The target was a Rieske domain-containing protein from Bradyrhizobium, or possibly one domain of it.

Target sequence: MTTTTTSWKHLCAAAKLREGEPLGFTVDELRIGLYKIDDEIFATDDVCPHAFALLSTGFIEGHVVECPLHGAMFDVRNGECHAGDYDDIRVFPVEVRDGEVYVNIDGAAAA

The binder was a 74-residue minibinder with this starting sequence: GRYEEFERLYDEFIRYVEERRRYAESEDERIELESMTGTVRYYKDMLEYPDYRDNEAELDRFLRVIRHDIRRLQ

Predicted starting complex, target first:
Amino acid sequence: MTTTTTSWKHLCAAAKLREGEPLGFTVDELRIGLYKIDDEIFATDDVCPHAFALLSTGFIEGHVVECPLHGAMFDVRNGECHAGDYDDIRVFPVEVRDGEVYVNIDGAAAA
Amino acid sequence: GRYEEFERLYDEFIRYVEERRRYAESEDERIELESMTGTVRYYKDMLEYPDYRDNEAELDRFLRVIRHDIRRLQ
Repeated sequence: MTTTTTSWKHLCAAAKLREGEPLGFTVDELRIGLYKIDDEIFATDDVCPHAFALLSTGFIEGHVVECPLHGAMFDVRNGECHAGDYDDIRVFPVEVRDGEVYVNIDGAAAA
Repeated sequence: GRYEEFERLYDEFIRYVEERRRYAESEDERIELESMTGTVRYYKDMLEYPDYRDNEAELDRFLRVIRHDIRRLQ
């Protein structure tokens, strides 16, 4: 499966992530939101599908990110939209290797 | 009231954003600051309309966002 294994990209040191404080990264013209929740790391689309706002600047409660512009809500574990009549967001596989966070931009899951 | 509180926090938010922008070292940080600023300015524009200024629920939401943003910038 050559297309699904070729695009692991480095984002940051794992120590840079703080519980409940998301970060956003631009990788190959894609904007990725990165979340640390209960010592687990998740990655999603950062651009809210509803408007031009970044989910990484929004609110985190449990595993749900709330877009700061109009309050669209998404579960960061699976990308599922909880509030608002809008498409689900993509989630991306994440690995931590020697204290560094990598995301697989070809491995995105969408609902 | 809540409208006057938002206006006070808006001035504070702008000061924090301008300081962070001067020292921003990455494009990712600049993108974050632009997104936060866009949202807060959108709220300020909406508060020129009585329907929003007189809506306590919307104003509480705007206050929640701007307070969150100020904390993030500190």

The site combined strands bearing target Phe25, Thr26, Arg31, Phe59 and Glu66, a helical stretch at Ser56 and Thr57, and loops containing Pro22, Leu54, Pro68, Leu69 and His70. The binder met it with helices 2 and 4. At one end of helix 2, Asp28 formed a salt bridge with target Arg31, and farther along, Thr39, Tyr42 and Tyr43 lay against the target's Pro68 to His70 loop. Helix 4 ran across target Phe59.

All structures and effects on binding described here came from prediction, and none from laboratory measurement.

## Variant 1: position 68

Mutating binder histidine 68 to asparagine, in helix 4, gave a variant that underperformed the starting design in silico. Both side chains rested on target Phe59, but the small amide probably covered it less well than the imidazole ring. Binder Tyr43 also lost its hydrogen bond to the target's Leu69 backbone.

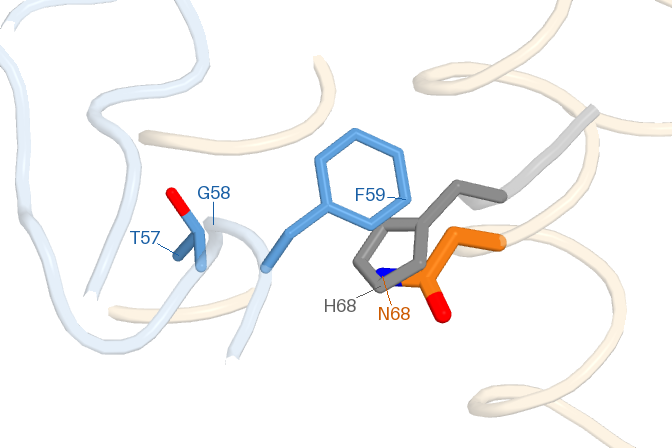
Binder histidine 68 to asparagine near target Phe59, with the old side chain in gray, the new one in orange and target residues in blue. Here and below, any dashes link polar atoms that lie close in one sampled model; the text goes by what most predictions agree on, which may be fewer bonds.

## Variant 2: position 61

Changing arginine 61 to glutamate, also in helix 4, put the variant far behind the starting design in the prediction. The arginine had lain against target His70 and hydrogen-bonded to the Leu69 backbone. With glutamate, no reliable complex emerged. A carboxylate cannot donate that bond and may have been repelled by the loop's carbonyl oxygens.

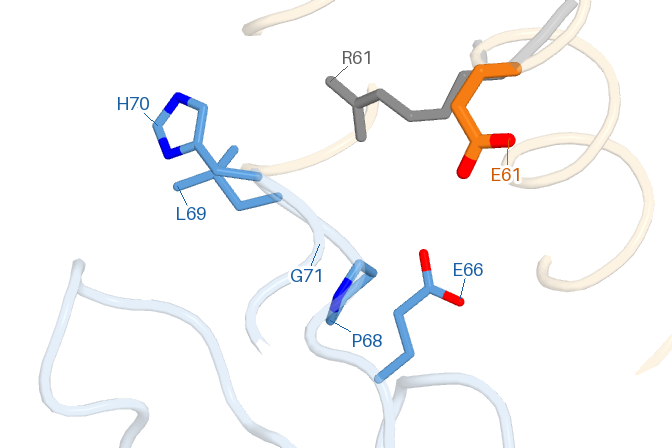
Binder arginine 61 to glutamate, overlaid on the earlier pose, near target Pro68, Leu69 and His70.

## Variant 3: position 43

The mutation of tyrosine 43 to histidine, in helix 2, scored above the starting design. Histidine made the same hydrogen bonds as tyrosine, to the backbone of target Pro68 and Leu69, so the contacts did not explain the gain, although the smaller ring may have fitted more comfortably. This variant became the best design so far.

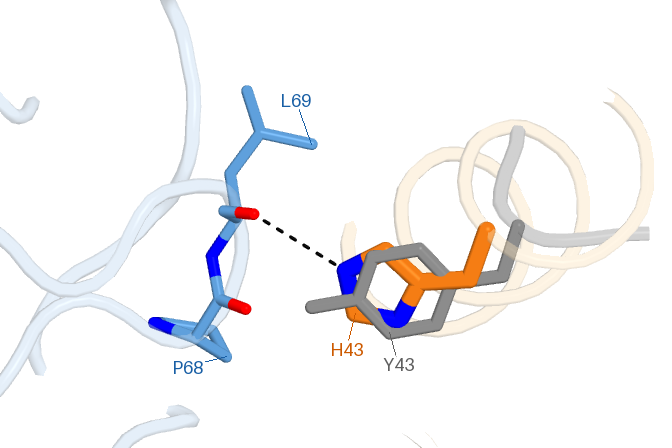
Binder tyrosine 43 to histidine beside target Pro68 and Leu69.

## Variant 4: position 64

The calculation disfavored arginine 64 to glutamate, in helix 4, relative to the best design so far. Glutamate still touched target Phe59, but the salt bridge to target Glu66 was gone. Replacing an attractive charge pair with like charges was the likely cost, and Arg64 stayed.

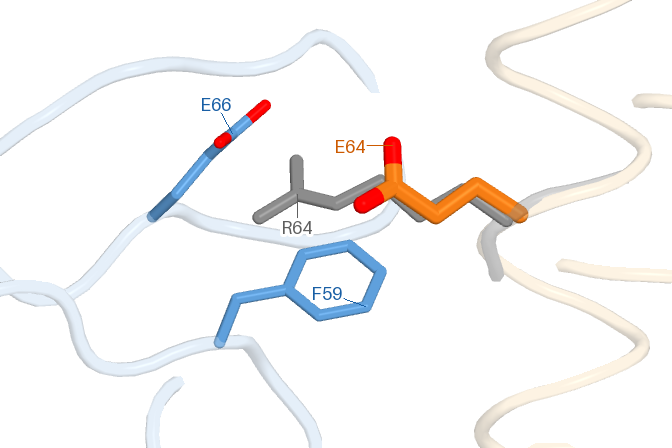
Binder arginine 64 to glutamate beside target Phe59 and Glu66.

## Variant 5: position 61

With arginine 61 changed to phenylalanine, the variant outperformed the best design so far in silico. Arginine had touched target His70 and hydrogen-bonded to the backbone of Pro68 and Leu69. Phenylalanine gave up those bonds and settled against Pro68, His70 and Gly71. Flat rings pack well on proline and on the backbone that glycine leaves exposed, which apparently outweighed the loss. Phe61 was carried forward with His43.

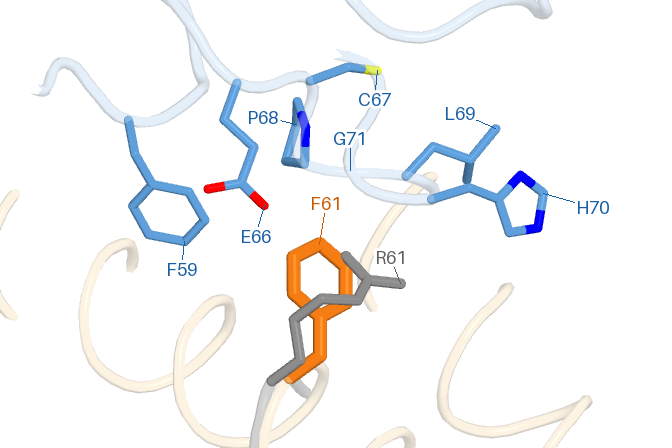
Binder phenylalanine replacing arginine 61, near target Pro68, Leu69, His70 and Gly71.

## Variant 6: position 61

Phenylalanine 61 to tyrosine scored below the best design so far. The tyrosine contacted target Phe59 and Pro68 and hydrogen-bonded to the backbone of Cys67, Pro68 and Gly71. However, it no longer packed against His70 and Gly71, and binder His43 lost its bond to the target's Pro68 backbone. Accommodating the hydroxyl seemed to disturb more than the new bonds repaid, so Phe61 remained.

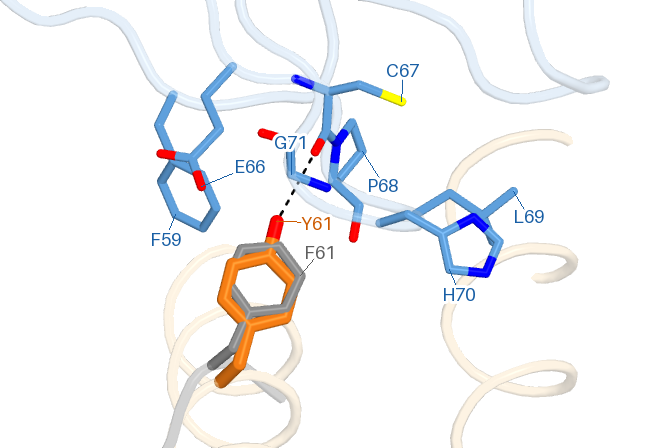
Binder phenylalanine 61 to tyrosine among target Phe59 and residues Glu66 to Gly71.

## Variant 7: position 31

In helix 2, isoleucine 31 to tryptophan came out behind the best design so far in the prediction. The indole kept the contact with target Arg31 and also reached Leu54, but binder Arg72 lost its hydrogen bonds to the backbone of target Pro22 and Ser56. The added bulk may have shifted the binder enough to loosen helix 4. The mutation was dropped.

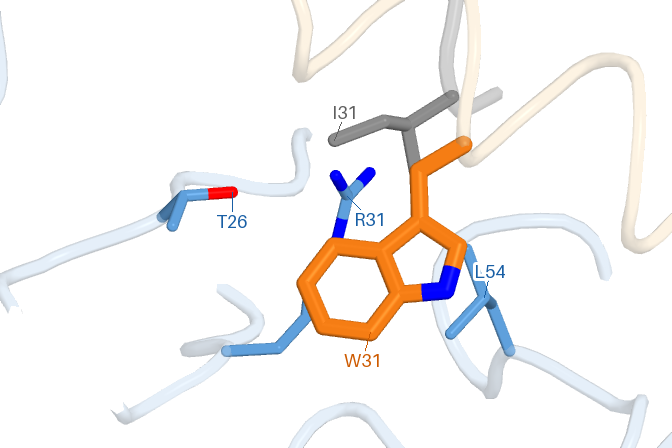
Binder isoleucine 31 to tryptophan near target Thr26, Arg31 and Leu54.

## Variant 8: position 49

Tyrosine 49 to lysine, in a binder loop, scored level with the best design so far. Neither residue made lasting contact with the target, which probably explained why such different chemistry mattered so little. Tyr49 was retained.

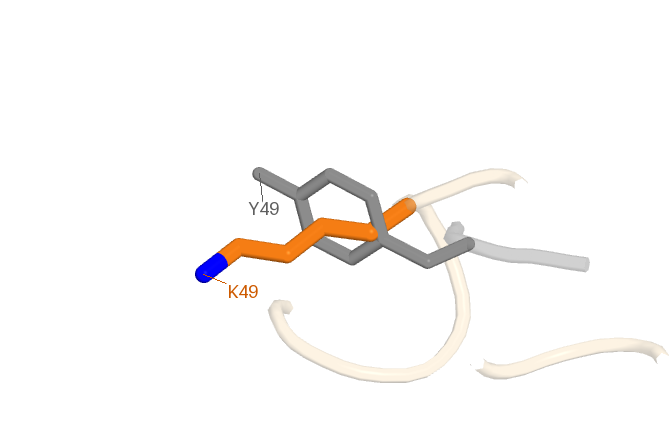
Binder tyrosine 49 to lysine, with no target residue near enough to draw.

## Variant 9: position 65

Valine 65 to glutamate, in helix 4, was strongly disfavored against the best design so far. Valine had nestled against target Phe59 and Pro68, whereas the variant could not be placed on the target with confidence. A charge between those nonpolar rings would have to shed water without gaining a partner, a plausible reason for the drop. Val65 was kept.

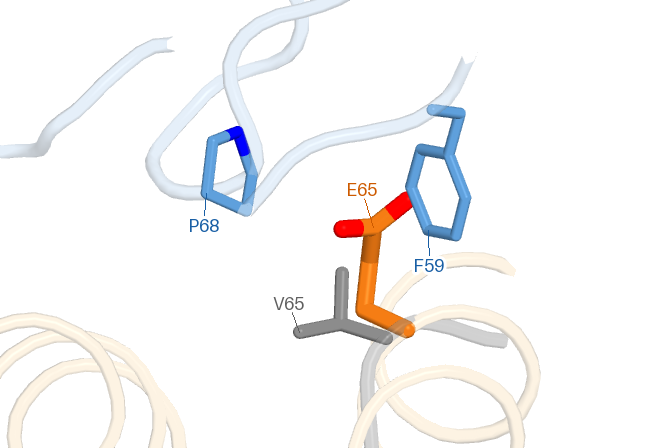
Binder valine 65 to glutamate, superimposed on the earlier pose, beside target Phe59 and Pro68.

## Variant 10: position 72

Arginine 72 to lysine, near the end of helix 4, left the variant about even with the best design so far. Arginine had hydrogen-bonded to the backbone of target Pro22 and Ser56, and lysine kept only the Ser56 link. A long, positively charged donor appeared to be sufficient here, but with no gain, Arg72 stayed.

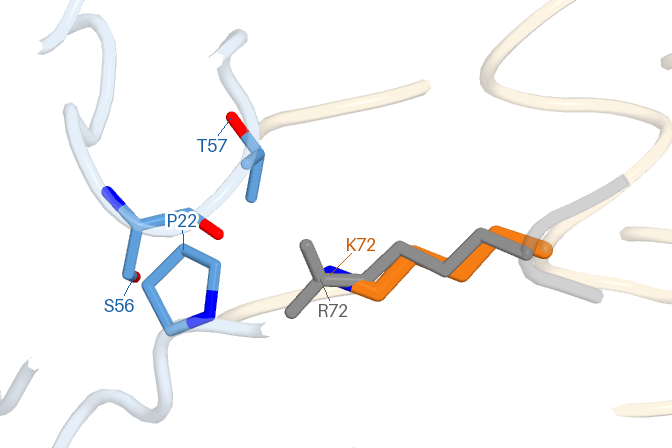
Binder arginine 72 to lysine near target Pro22, Ser56 and Thr57.

## Variant 11: position 39

The variant with threonine 39 mutated to tryptophan, in helix 2, scored far below the best design so far. Threonine had fitted against target Pro68 and Leu69. Tryptophan kept Pro68 but left Leu69, extending to Ala53, Leu54 and Thr57. Binder His68 gained a hydrogen bond to the target's Gly58 backbone, while binder Ser35 lost its bond to the Leu54 backbone. The indole was probably too large for this central position, and it was not adopted.

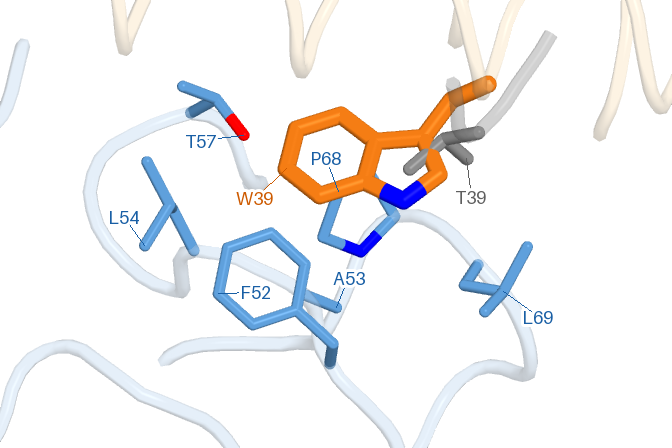
Binder threonine 39 to tryptophan near target Ala53, Leu54, Thr57, Pro68 and Leu69.

## Variant 12: position 68

Histidine 68 to asparagine, now alongside His43 and Phe61, again underperformed the best design so far in silico. Contact with target Phe59 persisted, and this time it was binder Arg72 that lost a hydrogen bond, to the target's Pro22 backbone. The same result in both backgrounds suggested that histidine helped seat the binder, and it was retained.

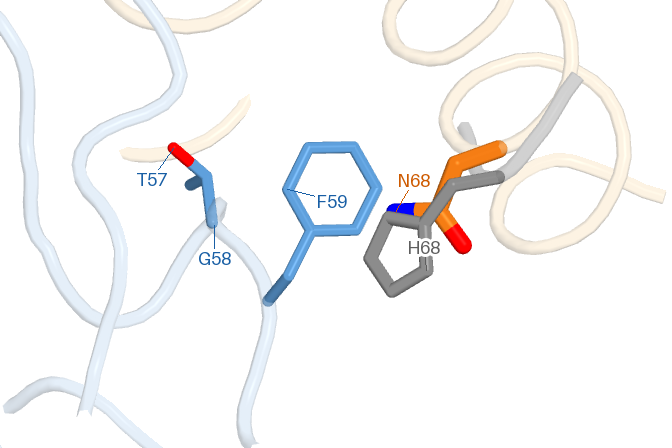
Binder histidine 68 to asparagine beside target Thr57, Gly58 and Phe59.

## Variant 13: position 32

The calculation neither favored nor disfavored glutamate 32 to glutamine, in helix 2, against the best design so far. Glutamate had only grazed target Arg31 and Thr57. Glutamine lay against Thr57 and, having an amide that can donate, hydrogen-bonded to the backbone of Pro22 and Ser56. Those bonds may simply have replaced bonds to water. The mutation was not carried forward.

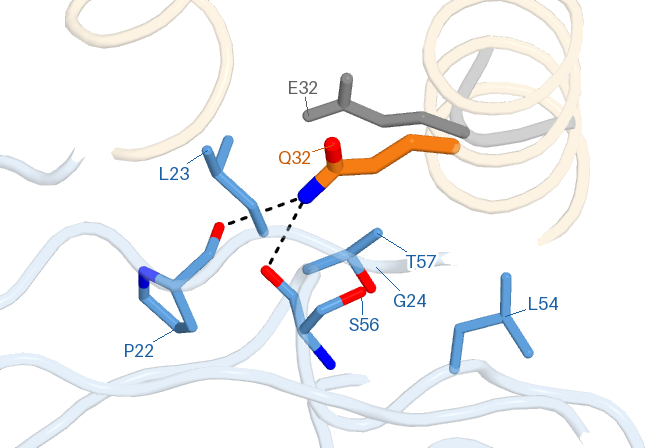
Binder glutamate 32 to glutamine near target Pro22, Ser56 and Thr57.

## Variant 14: position 68

Histidine 68 to leucine fell far behind the best design so far in the prediction. Histidine had rested on target Phe59, but leucine yielded no dependable binding pose. Together with the asparagine results, this suggested that the position needed a flat ring with some polarity, which neither replacement fully supplied. His68 remained.

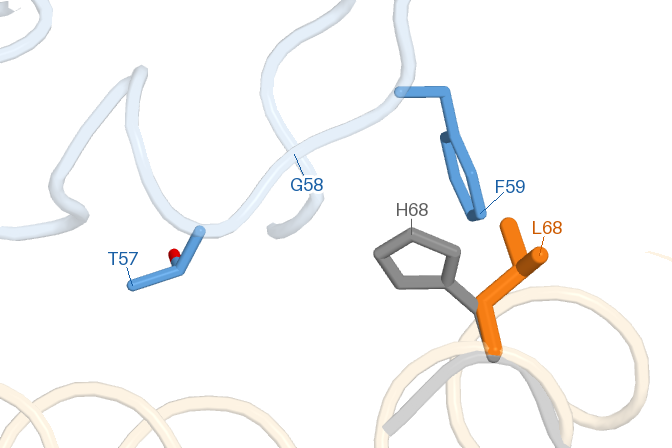
Binder histidine 68 to leucine, overlaid on the earlier pose, near target Thr57, Gly58 and Phe59.

## Variant 15: positions 42 and 61

Tyrosine 42 to leucine in helix 2, combined with phenylalanine 61 to isoleucine in helix 4, greatly underperformed the best design so far in silico. Tyr42 had contacted target Leu69 and His70 and hydrogen-bonded to the latter, while Phe61 had covered Pro68, His70 and Gly71. The variant's placement was uncertain. Removing both aromatic rings may have undone the grip on this loop, though neither mutation could be blamed individually. Both were discarded.

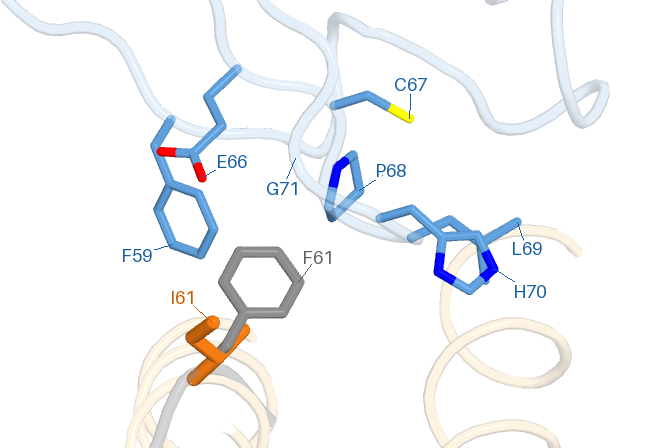
Binder phenylalanine 61 to isoleucine near target Pro68, His70 and Gly71.

## Variant 16: positions 32 and 37

Glutamate 32 to methionine and threonine 37 to valine, both in helix 2, together came out ahead of the best design so far in the prediction. Methionine only brushed target Thr57, losing glutamate's faint contact with Arg31, and position 37 had no persistent target contact before or after. Elsewhere, binder Arg72 gained a salt bridge with target Glu21. The benefit may have been indirect, and it could not be assigned to either mutation. Both were carried forward.

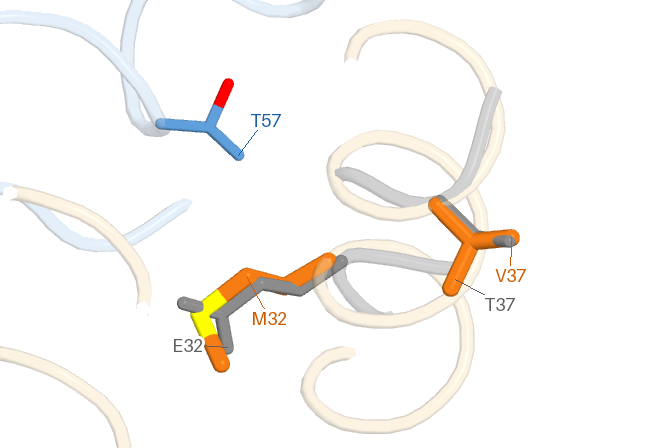
Binder glutamate 32 to methionine and threonine 37 to valine, with target Thr57.

## Variant 17: position 62

Phenylalanine 62 to isoleucine, in helix 4, scored about the same as the best design so far. Unlike neighboring position 61, this one did not steadily engage the target with either side chain, and one hydrophobic residue apparently served as well as the other. Phe62 stayed.

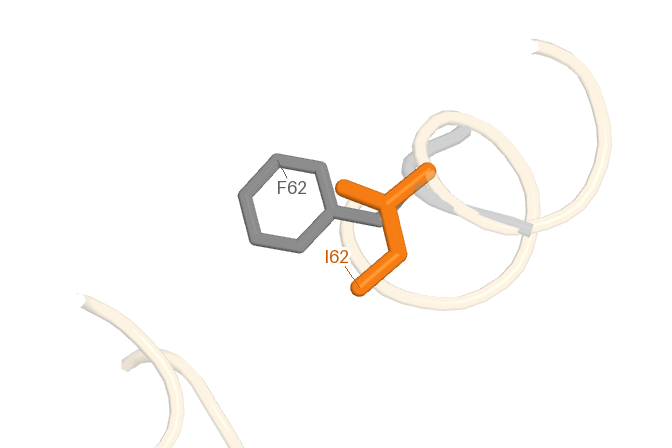
Binder phenylalanine 62 to isoleucine, with no target residue close enough to show.

## The final design

The best design overall was variant 16, which carried glutamate 32 to methionine, threonine 37 to valine, tyrosine 43 to histidine and arginine 61 to phenylalanine. It scored far above the starting design, and its interface was predicted with confidence.

Final sequence: GRYEEFERLYDEFIRYVEERRRYAESEDERIMLESMVGTVRYHKDMLEYPDYRDNEAELDFFLRVIRHDIRRLQ

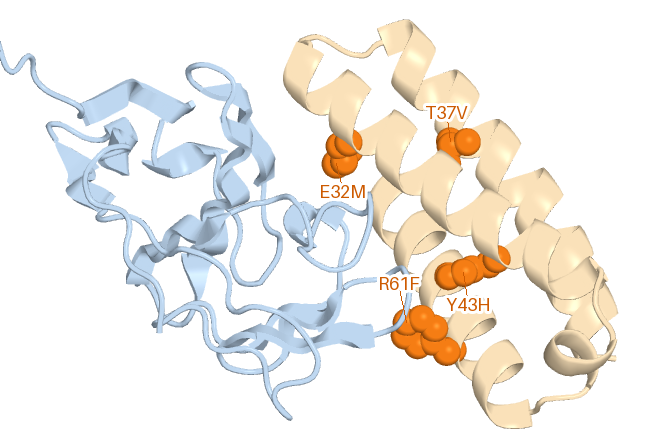
The whole final complex, with the target in pale blue, the binder in pale orange and side chains differing from the start as orange spheres.

## What the predictions favored

The predictions favored a close fit around target Phe59 and the loop from Pro68 to Gly71. On binder helix 4, that meant phenylalanine at 61, a compact nonpolar valine at 65 and histidine at 68. On helix 2, it meant a small residue at 39 and histidine at 43 bonding to the loop's backbone, with Tyr42, never tested alone, beside target His70.

Around this center, the calculation favored a positive charge at binder position 64 facing target Glu66, accepted arginine or lysine at 72, and preferred methionine 32 with valine 37, tested only as a pair. Binder Asp28, Ser35 and Met36 contacted target Arg31, Leu54 and Thr57, respectively, but were never varied.

The binder mutations to avoid, by these predictions, were glutamate at 61, 64 or 65, tryptophan at 31 or 39, tyrosine in place of Phe61, asparagine or leucine at 68, and the joint loss of the rings at 42 and 61. Extra contacts did not by themselves improve predicted binding, particularly when existing backbone hydrogen bonds were lost along the way.